Scientist: The target is the tape measure protein from Acinetobacter: FTHNATRTDQAQSAMDSLSKSMAKGKIDADAWISIVTGADNVIADMAKTTGKSEAEIRKLGAEGKASLSDLIKTLIATRDENEKLANNMENSVADGFT

The starting antibody Fv, numbered sequentially along each chain, is: VH: QVQLQQSGAELVRPGTSVKISCKASGYTFTKYVIGWVKQRPGHGLEWIGDIYLGFRMVNYNEKFKGKATLTADTSSSTAYMQLSSLTSEDSAVYFCATENYGRIYWGQGTTLTVSS VL: DIQMTQSSSSFSVSLGDRTTITCKASEDIYNYLAWFQQKPGNAPRLLISGASNLQTGVPSRFSGSGSGKDYTLSITSLQTEDVATYYCQQRYIDPYTFGGGTKLEIK

The two are predicted to dock like this:
Amino acid sequence: FTHNATRTDQAQSAMDSLSKSMAKGKIDADAWISIVTGADNVIADMAKTTGKSEAEIRKLGAEGKASLSDLIKTLIATRDENEKLANNMENSVADGFT
Amino acid sequence: QVQLQQSGAELVRPGTSVKISCKASGYTFTKYVIGWVKQRPGHGLEWIGDIYLGFRMVNYNEKFKGKATLTADTSSSTAYMQLSSLTSEDSAVYFCATENYGRIYWGQGTTLTVSS
Amino acid sequence: DIQMTQSSSSFSVSLGDRTTITCKASEDIYNYLAWFQQKPGNAPRLLISGASNLQTGVPSRFSGSGSGKDYTLSITSLQTEDVATYYCQQRYIDPYTFGGGTKLEIK
């Protein structure tokens, strides 16, 4: 929605939001918006992973009720389709997250 | 197809450390998350933590921080859990498990006995 | 942490009967609920994800339901191979806590 955002900026914002969500153990609505904006097909891929409809996933995400575990597992499984986000996340968290 | 093979049973003394292995085969190791679960008789199941191999990232249950350390060696497709400062409370069966697209594959379990 | 309570630790049931196993969360978990079956000496087996999503290869006599904090696993027409301990797990927020388990036995 920003007129001047680039795909790299969107991927960076998504990475920051996911890292913050991992620290909290949950995804809030603002983090969800950033993550799905910076990652291609995340909602469709989560539908495959969870068995929920895309409409339900959008609703849960907008309400801050998306599962962090399901999202991370989805992003791992679809790494090739979300390569920019996955690469930025890997570089950001590689050095000793515990 | 996907298989997780855990290391064998361990009998150890209190105050020592142990490292349990979980070797994956049958698919690309870095496309899976490896989770670890503790089971004691009468205490059910406890989630210990997940290691996210594609992101080189670990998420711990706070209860197990300082007790468990999760690592992996991608060249051997093996995940590890080290348990430190062992007490009788650590005597349990430990499972590794991996999940992709809602399917869960479990290791066979590793029995740890911490003998006084 | 979200506490998961299975109010019954064991049931004795007759073959062919319907039974239900309940699981209560200490706060809303938005249907992020899994059911596992475990037999002695084996690892757990995933039966149901998302509160009601039956896993491939699990017999249709198993079903899951519930919402909010209250969830159930139903087994219609109980078979001998259903003798096991059943655990719920919330998969909404870490730590991903399990219920205490419910053991089914045959009368």

All structures and outcomes here are computed, and none is confirmed by experiment.

What does heavy-chain Glu99Gln + light-chain Tyr32Glu do?

Colleague: It ranks worse than the start, which remains the working design. Heavy-chain Glu99 forms a salt bridge with target Lys73, while light-chain Tyr32 lies against target Lys52, Leu60, Ala66 and Ser67 and hydrogen-bonds to the backbone of Lys65 and Ser67. The variant cannot be placed reliably, and neither mutation can be blamed alone.

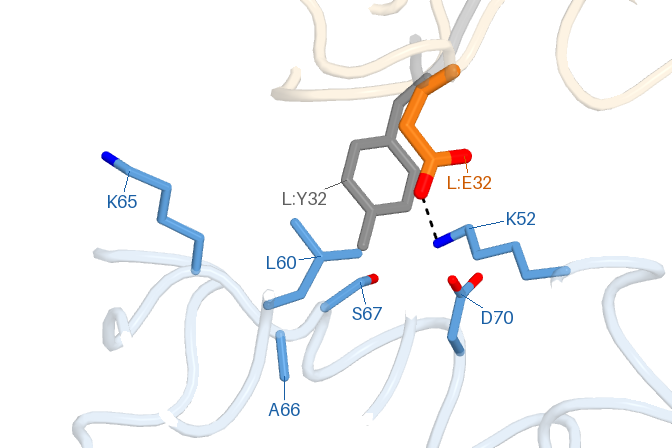
Light-chain Tyr32Glu is shown with the old side chain gray, the new one orange, and target residues including Lys52, Leu60 and Asp70 blue. Each close-up shows one of several predicted models, with close polar atoms joined by dashes; the text follows the consensus of the predictions, so the two can differ.

Scientist: And light-chain Tyr32Ala alone?

Colleague: The calculation disfavors it. The antibody sits differently, and alanine only grazes target Lys52. Tyrosine's broad surface and hydrogen bonds probably help set the orientation.

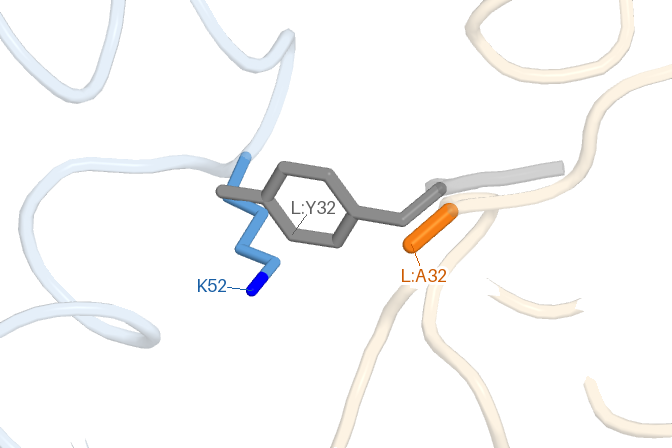
Light-chain Tyr32Ala appears by target Lys52, with the old binder overlaid on the new pose.

Scientist: What about heavy-chain Arg56Lys + light-chain Tyr92Met?

Colleague: That ranks worse. Beforehand, heavy-chain Arg56 just brushes target Glu90, and light-chain Tyr92 rests on target Lys65. Losing the ring may matter, but the mutations come together and their new contacts are uncertain.

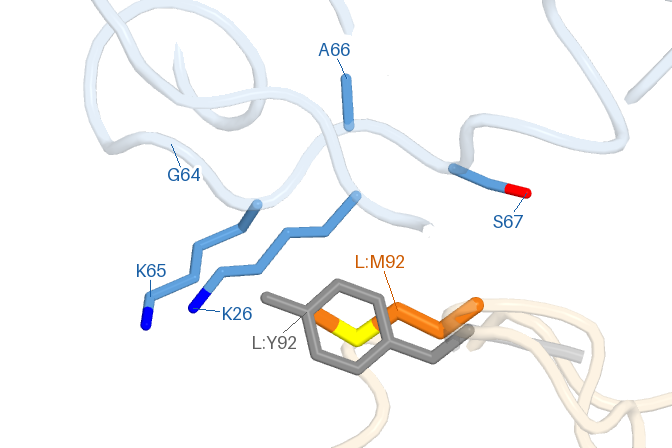
Light-chain Tyr92Met is shown near target Lys26, Lys65 and Ala66.

Scientist: How does light-chain Arg91Ala fare?

Colleague: It is predicted to be damaging. This arginine hydrogen-bonds through its backbone to target Ser67 and sits near the like charge of Lys73. Alanine would remove that repulsion, yet gives no dependable pose, suggesting the long side chain contributes more than it costs.

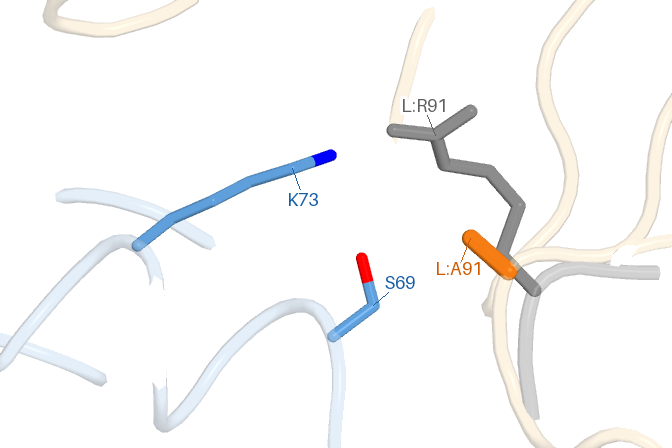
Light-chain Arg91Ala is shown with target Ser69 and Lys73.

Scientist: And heavy-chain Met57Lys?

Colleague: It ranks about the same, so methionine stays. Methionine contacts target Met22 and Phe97, whereas lysine contacts Met22 and Val93. Lysine's hydrocarbon stem can plausibly stand in on this nonpolar surface.

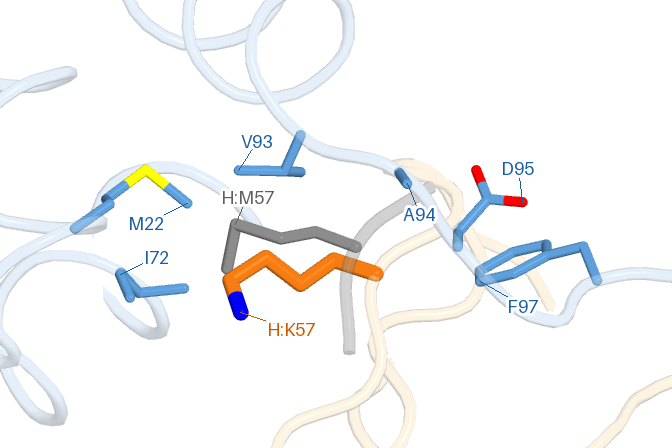
Heavy-chain Met57Lys appears among target Met22, Val93 and Phe97.

Scientist: What happens with light-chain Asn53Asp?

Colleague: It is predicted to be tolerated, without gain, and is not kept. The pose shifts, but both residues only skim target Thr50 and Gly51, which may be why the added charge matters little.

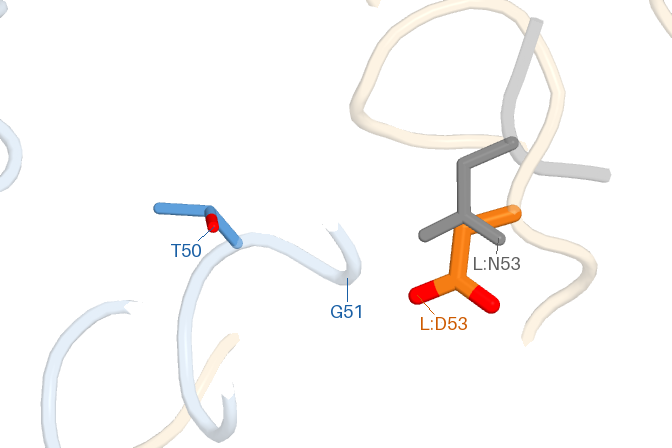
Light-chain Asn53Asp is shown beside target Thr50 and Gly51.

Scientist: What about heavy-chain Phe55Leu + light-chain Asn53Ser?

Colleague: This variant ranks better and becomes the working design. Heavy-chain Phe55 contacts target Ile72, Ile76, Ala86 and Met89; leucine, still hydrophobic, contacts Ile76, Met89 and Glu90. Light-chain Ser53 scarcely reaches target Gly51, and heavy-chain Gly54 loses its backbone hydrogen bond to target Arg79. These contacts do not explain the gain, and neither mutation can take sole credit.

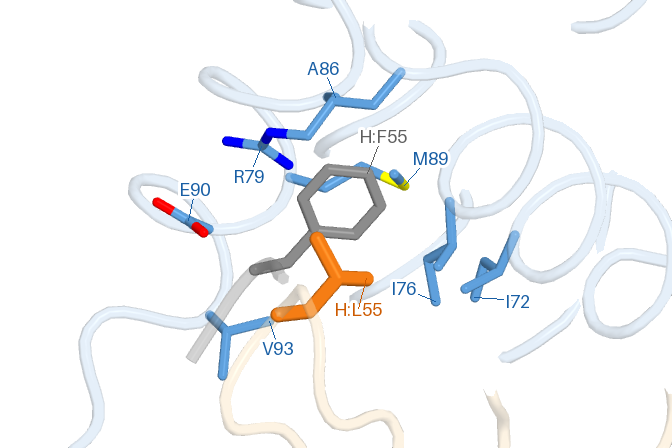
Heavy-chain Phe55Leu appears with target Ile72, Ile76, Met89 and Glu90.

Scientist: And light-chain Tyr30Ile + Tyr32Glu?

Colleague: The pair ranks far worse than the new working design. Both tyrosines lean on target Leu60, with Tyr30 also against target Lys65 and Tyr32 hydrogen-bonded to the target backbone. No trustworthy pose emerges, perhaps because so much aromatic surface disappears at once.

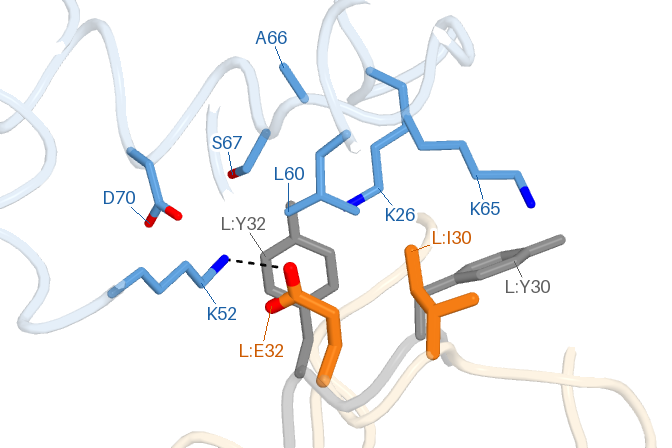
Light-chain Tyr30Ile + Tyr32Glu is shown near target Lys52, Leu60 and Lys65.

Scientist: How does heavy-chain Glu99Asp + light-chain Tyr92Gly do?

Colleague: It is strongly disfavored by the calculation. Aspartate keeps the charge but may be too short for the salt bridge to target Lys73, while glycine removes the ring resting on target Lys65. The new arrangement is uncertain, and either mutation could be responsible.

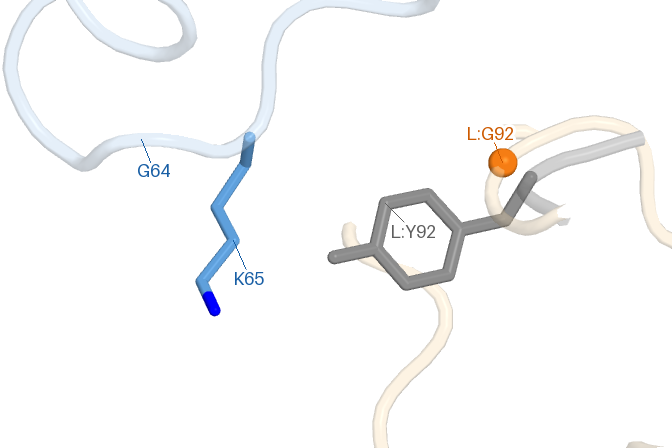
Light-chain Tyr92Gly appears by target Gly64 and Lys65, with the variant overlaid on the earlier pose.

Scientist: And heavy-chain Leu55Ala + Tyr101Glu?

Colleague: That is predicted to be very damaging. Leu55 covers target Ile76, Met89 and Glu90, and Tyr101 meets target Lys48 and Ala77; neither replacement holds a steady contact. As the pose shifts, light-chain Arg91 gains a backbone hydrogen bond to target Lys52, but other contacts go, including heavy-chain Val33 against target Lys73. Bulk probably matters at one or both mutated sites.

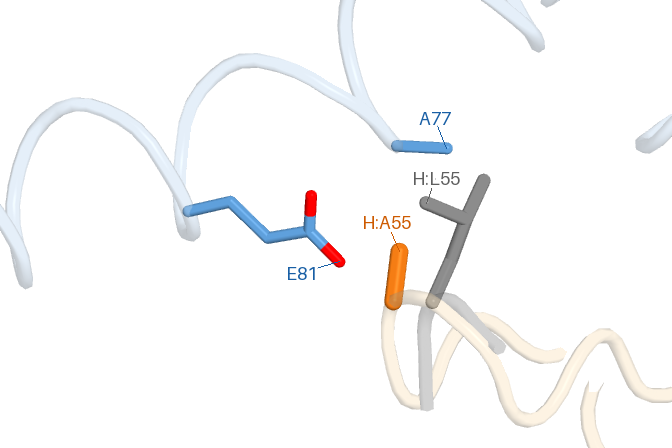
Heavy-chain Leu55Ala appears with target Ala77 and Glu81, with the old binder overlaid on the new pose.

Scientist: What does heavy-chain Tyr52Leu do?

Colleague: It ranks worse. Both side chains lie against target Ile72 and Ile76, so the contacts give no clear reason, though a flat ring may fit this helix better.

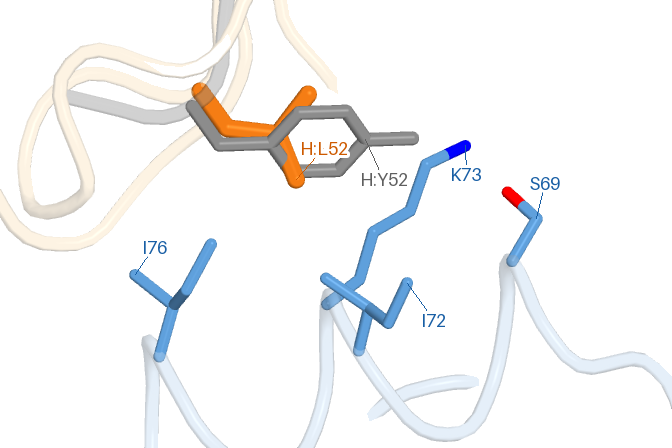
Heavy-chain Tyr52Leu is shown with target Ser69, Ile72, Lys73 and Ile76.

Scientist: And light-chain Ser49Thr?

Colleague: The calculation favors it, and it joins the working design. This framework serine has no consistent target contact, whereas threonine lightly touches target Thr50 and Gly51. Its extra methyl group may settle the edge of the interface, but such faint contact is thin evidence.

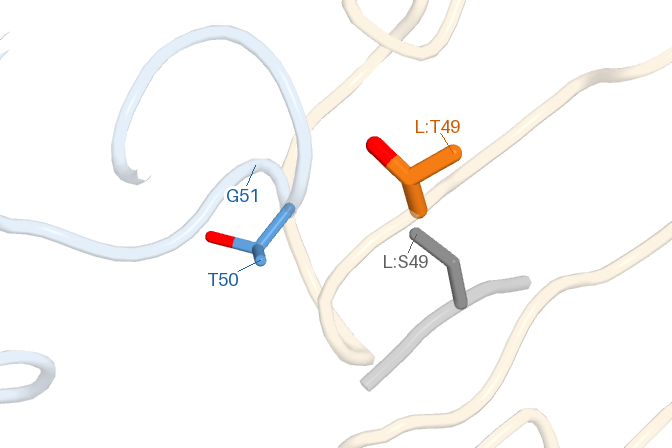
Light-chain Ser49Thr appears beside target Thr50 and Gly51.

Scientist: How about heavy-chain Arg56Leu?

Colleague: It is disfavored. Arginine only brushes target Val93 and Ala94, and leucine only Val93, a difference too small to explain the result.

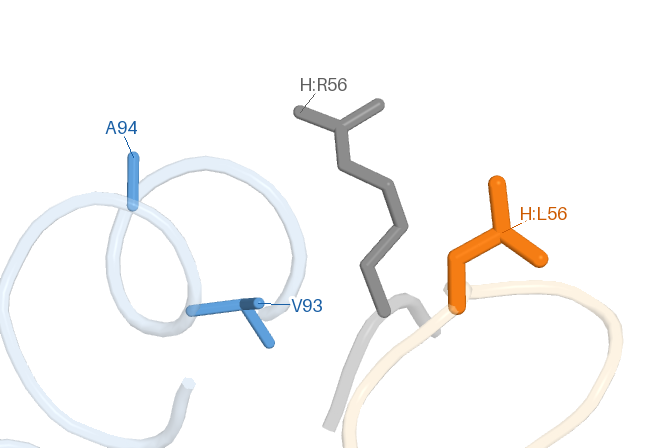
Heavy-chain Arg56Leu is shown near target Val93 and Ala94.

Scientist: And heavy-chain Tyr52Arg?

Colleague: This one ranks far worse. In the working design, the tyrosine hydrogen-bonds to target Ser69 besides covering Ile72 and Ile76. Arginine yields no reliable placement, and its charge probably suits neither those isoleucines nor nearby target Lys73. Since leucine also falls short, the ring or its hydroxyl seems important.

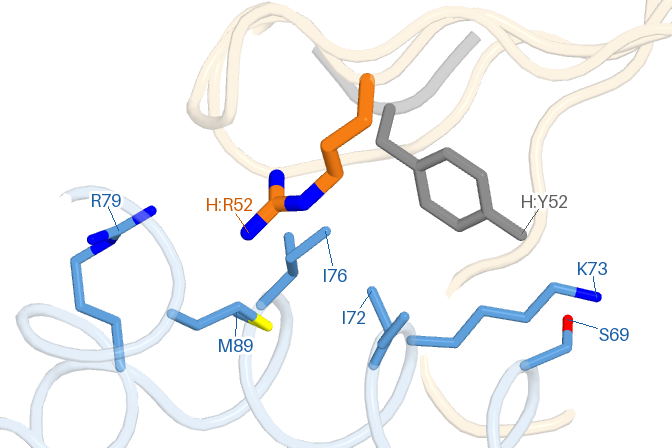
Heavy-chain Tyr52Arg appears near target Ser69, Ile72 and Ile76, with the variant overlaid on the earlier pose.

Scientist: What happens with light-chain Tyr32Trp?

Colleague: It is predicted to be advantageous and is carried forward. Tryptophan keeps the contacts with target Lys52, Leu60 and Ser67 and the hydrogen bond to the Lys65 backbone, and also reaches Met46, Thr50, Ala66 and Asp70. A larger ring that still donates a hydrogen bond seems to fill this site better, consistent with alanine's poorer showing.

The pose also shifts, bringing heavy-chain Tyr52 and Met57 onto target Met22. Heavy-chain Leu55 leaves target Met89 and Glu90, and light-chain Gly50 loses a backbone hydrogen bond with target Thr50.

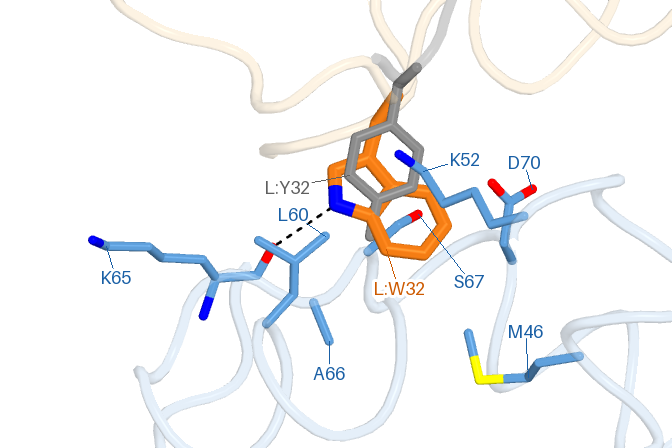
Light-chain Tyr32Trp is shown among target Met46, Lys52, Leu60, Lys65 and Asp70.

Scientist: And heavy-chain Val33Thr + light-chain Arg91Tyr?

Colleague: The calculation strongly disfavors the pair, so the working design stands. Heavy-chain Val33 rests on target Lys73, and light-chain Arg91 now forms a salt bridge with target Asp70. Threonine adds polarity and tyrosine cannot make that bridge. Either could hurt, and the variant's pose is too uncertain to say more.

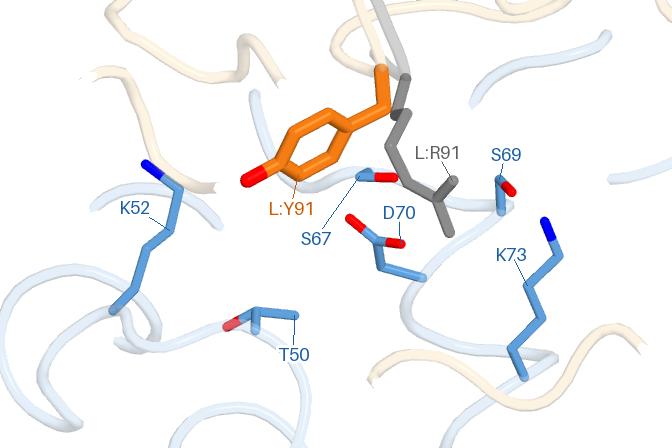
Light-chain Arg91Tyr appears near target Ser67, Asp70 and Lys73, with the variant overlaid on the earlier pose.

Scientist: Which design is best overall?

Colleague: The one combining heavy-chain Phe55Leu with light-chain Tyr32Trp + Ser49Thr + Asn53Ser. It ranks far better than the start, with moderate confidence in its predicted interface.

Its sequence is: VH: QVQLQQSGAELVRPGTSVKISCKASGYTFTKYVIGWVKQRPGHGLEWIGDIYLGLRMVNYNEKFKGKATLTADTSSSTAYMQLSSLTSEDSAVYFCATENYGRIYWGQGTTLTVSS VL: DIQMTQSSSSFSVSLGDRTTITCKASEDIYNWLAWFQQKPGNAPRLLITGASSLQTGVPSRFSGSGSGKDYTLSITSLQTEDVATYYCQQRYIDPYTFGGGTKLEIK

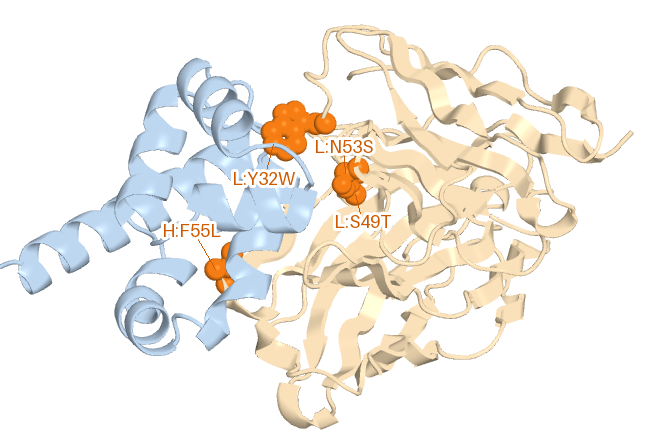
The final complex shows the target pale blue, the binder pale orange, and side chains that differ from the start as orange spheres.

Scientist: So what does this target want from a binder?

Colleague: The predictions favor a large aromatic hydrogen-bond donor at light-chain position 32, preferably tryptophan, against target Leu60 and the Lys65 to Ser67 loop. On the target helix bearing Ile72 and Ile76, they favor heavy-chain Tyr52. They also prefer light-chain Arg91 near target Asp70, light-chain Thr49 beside target Thr50 and, for unclear reasons, heavy-chain Arg56.

Paired mutations give less direct support for heavy-chain Glu99 and Val33 against target Lys73, heavy-chain Leu55 and Tyr101 along the same helix, and light-chain Tyr30 and Tyr92 around target Lys65. Heavy-chain position 57 and light-chain position 53 appear more permissive. The predictions argue against stripping the central aromatic rings, replacing them with charges, or shortening or neutralizing the side chains that form salt bridges.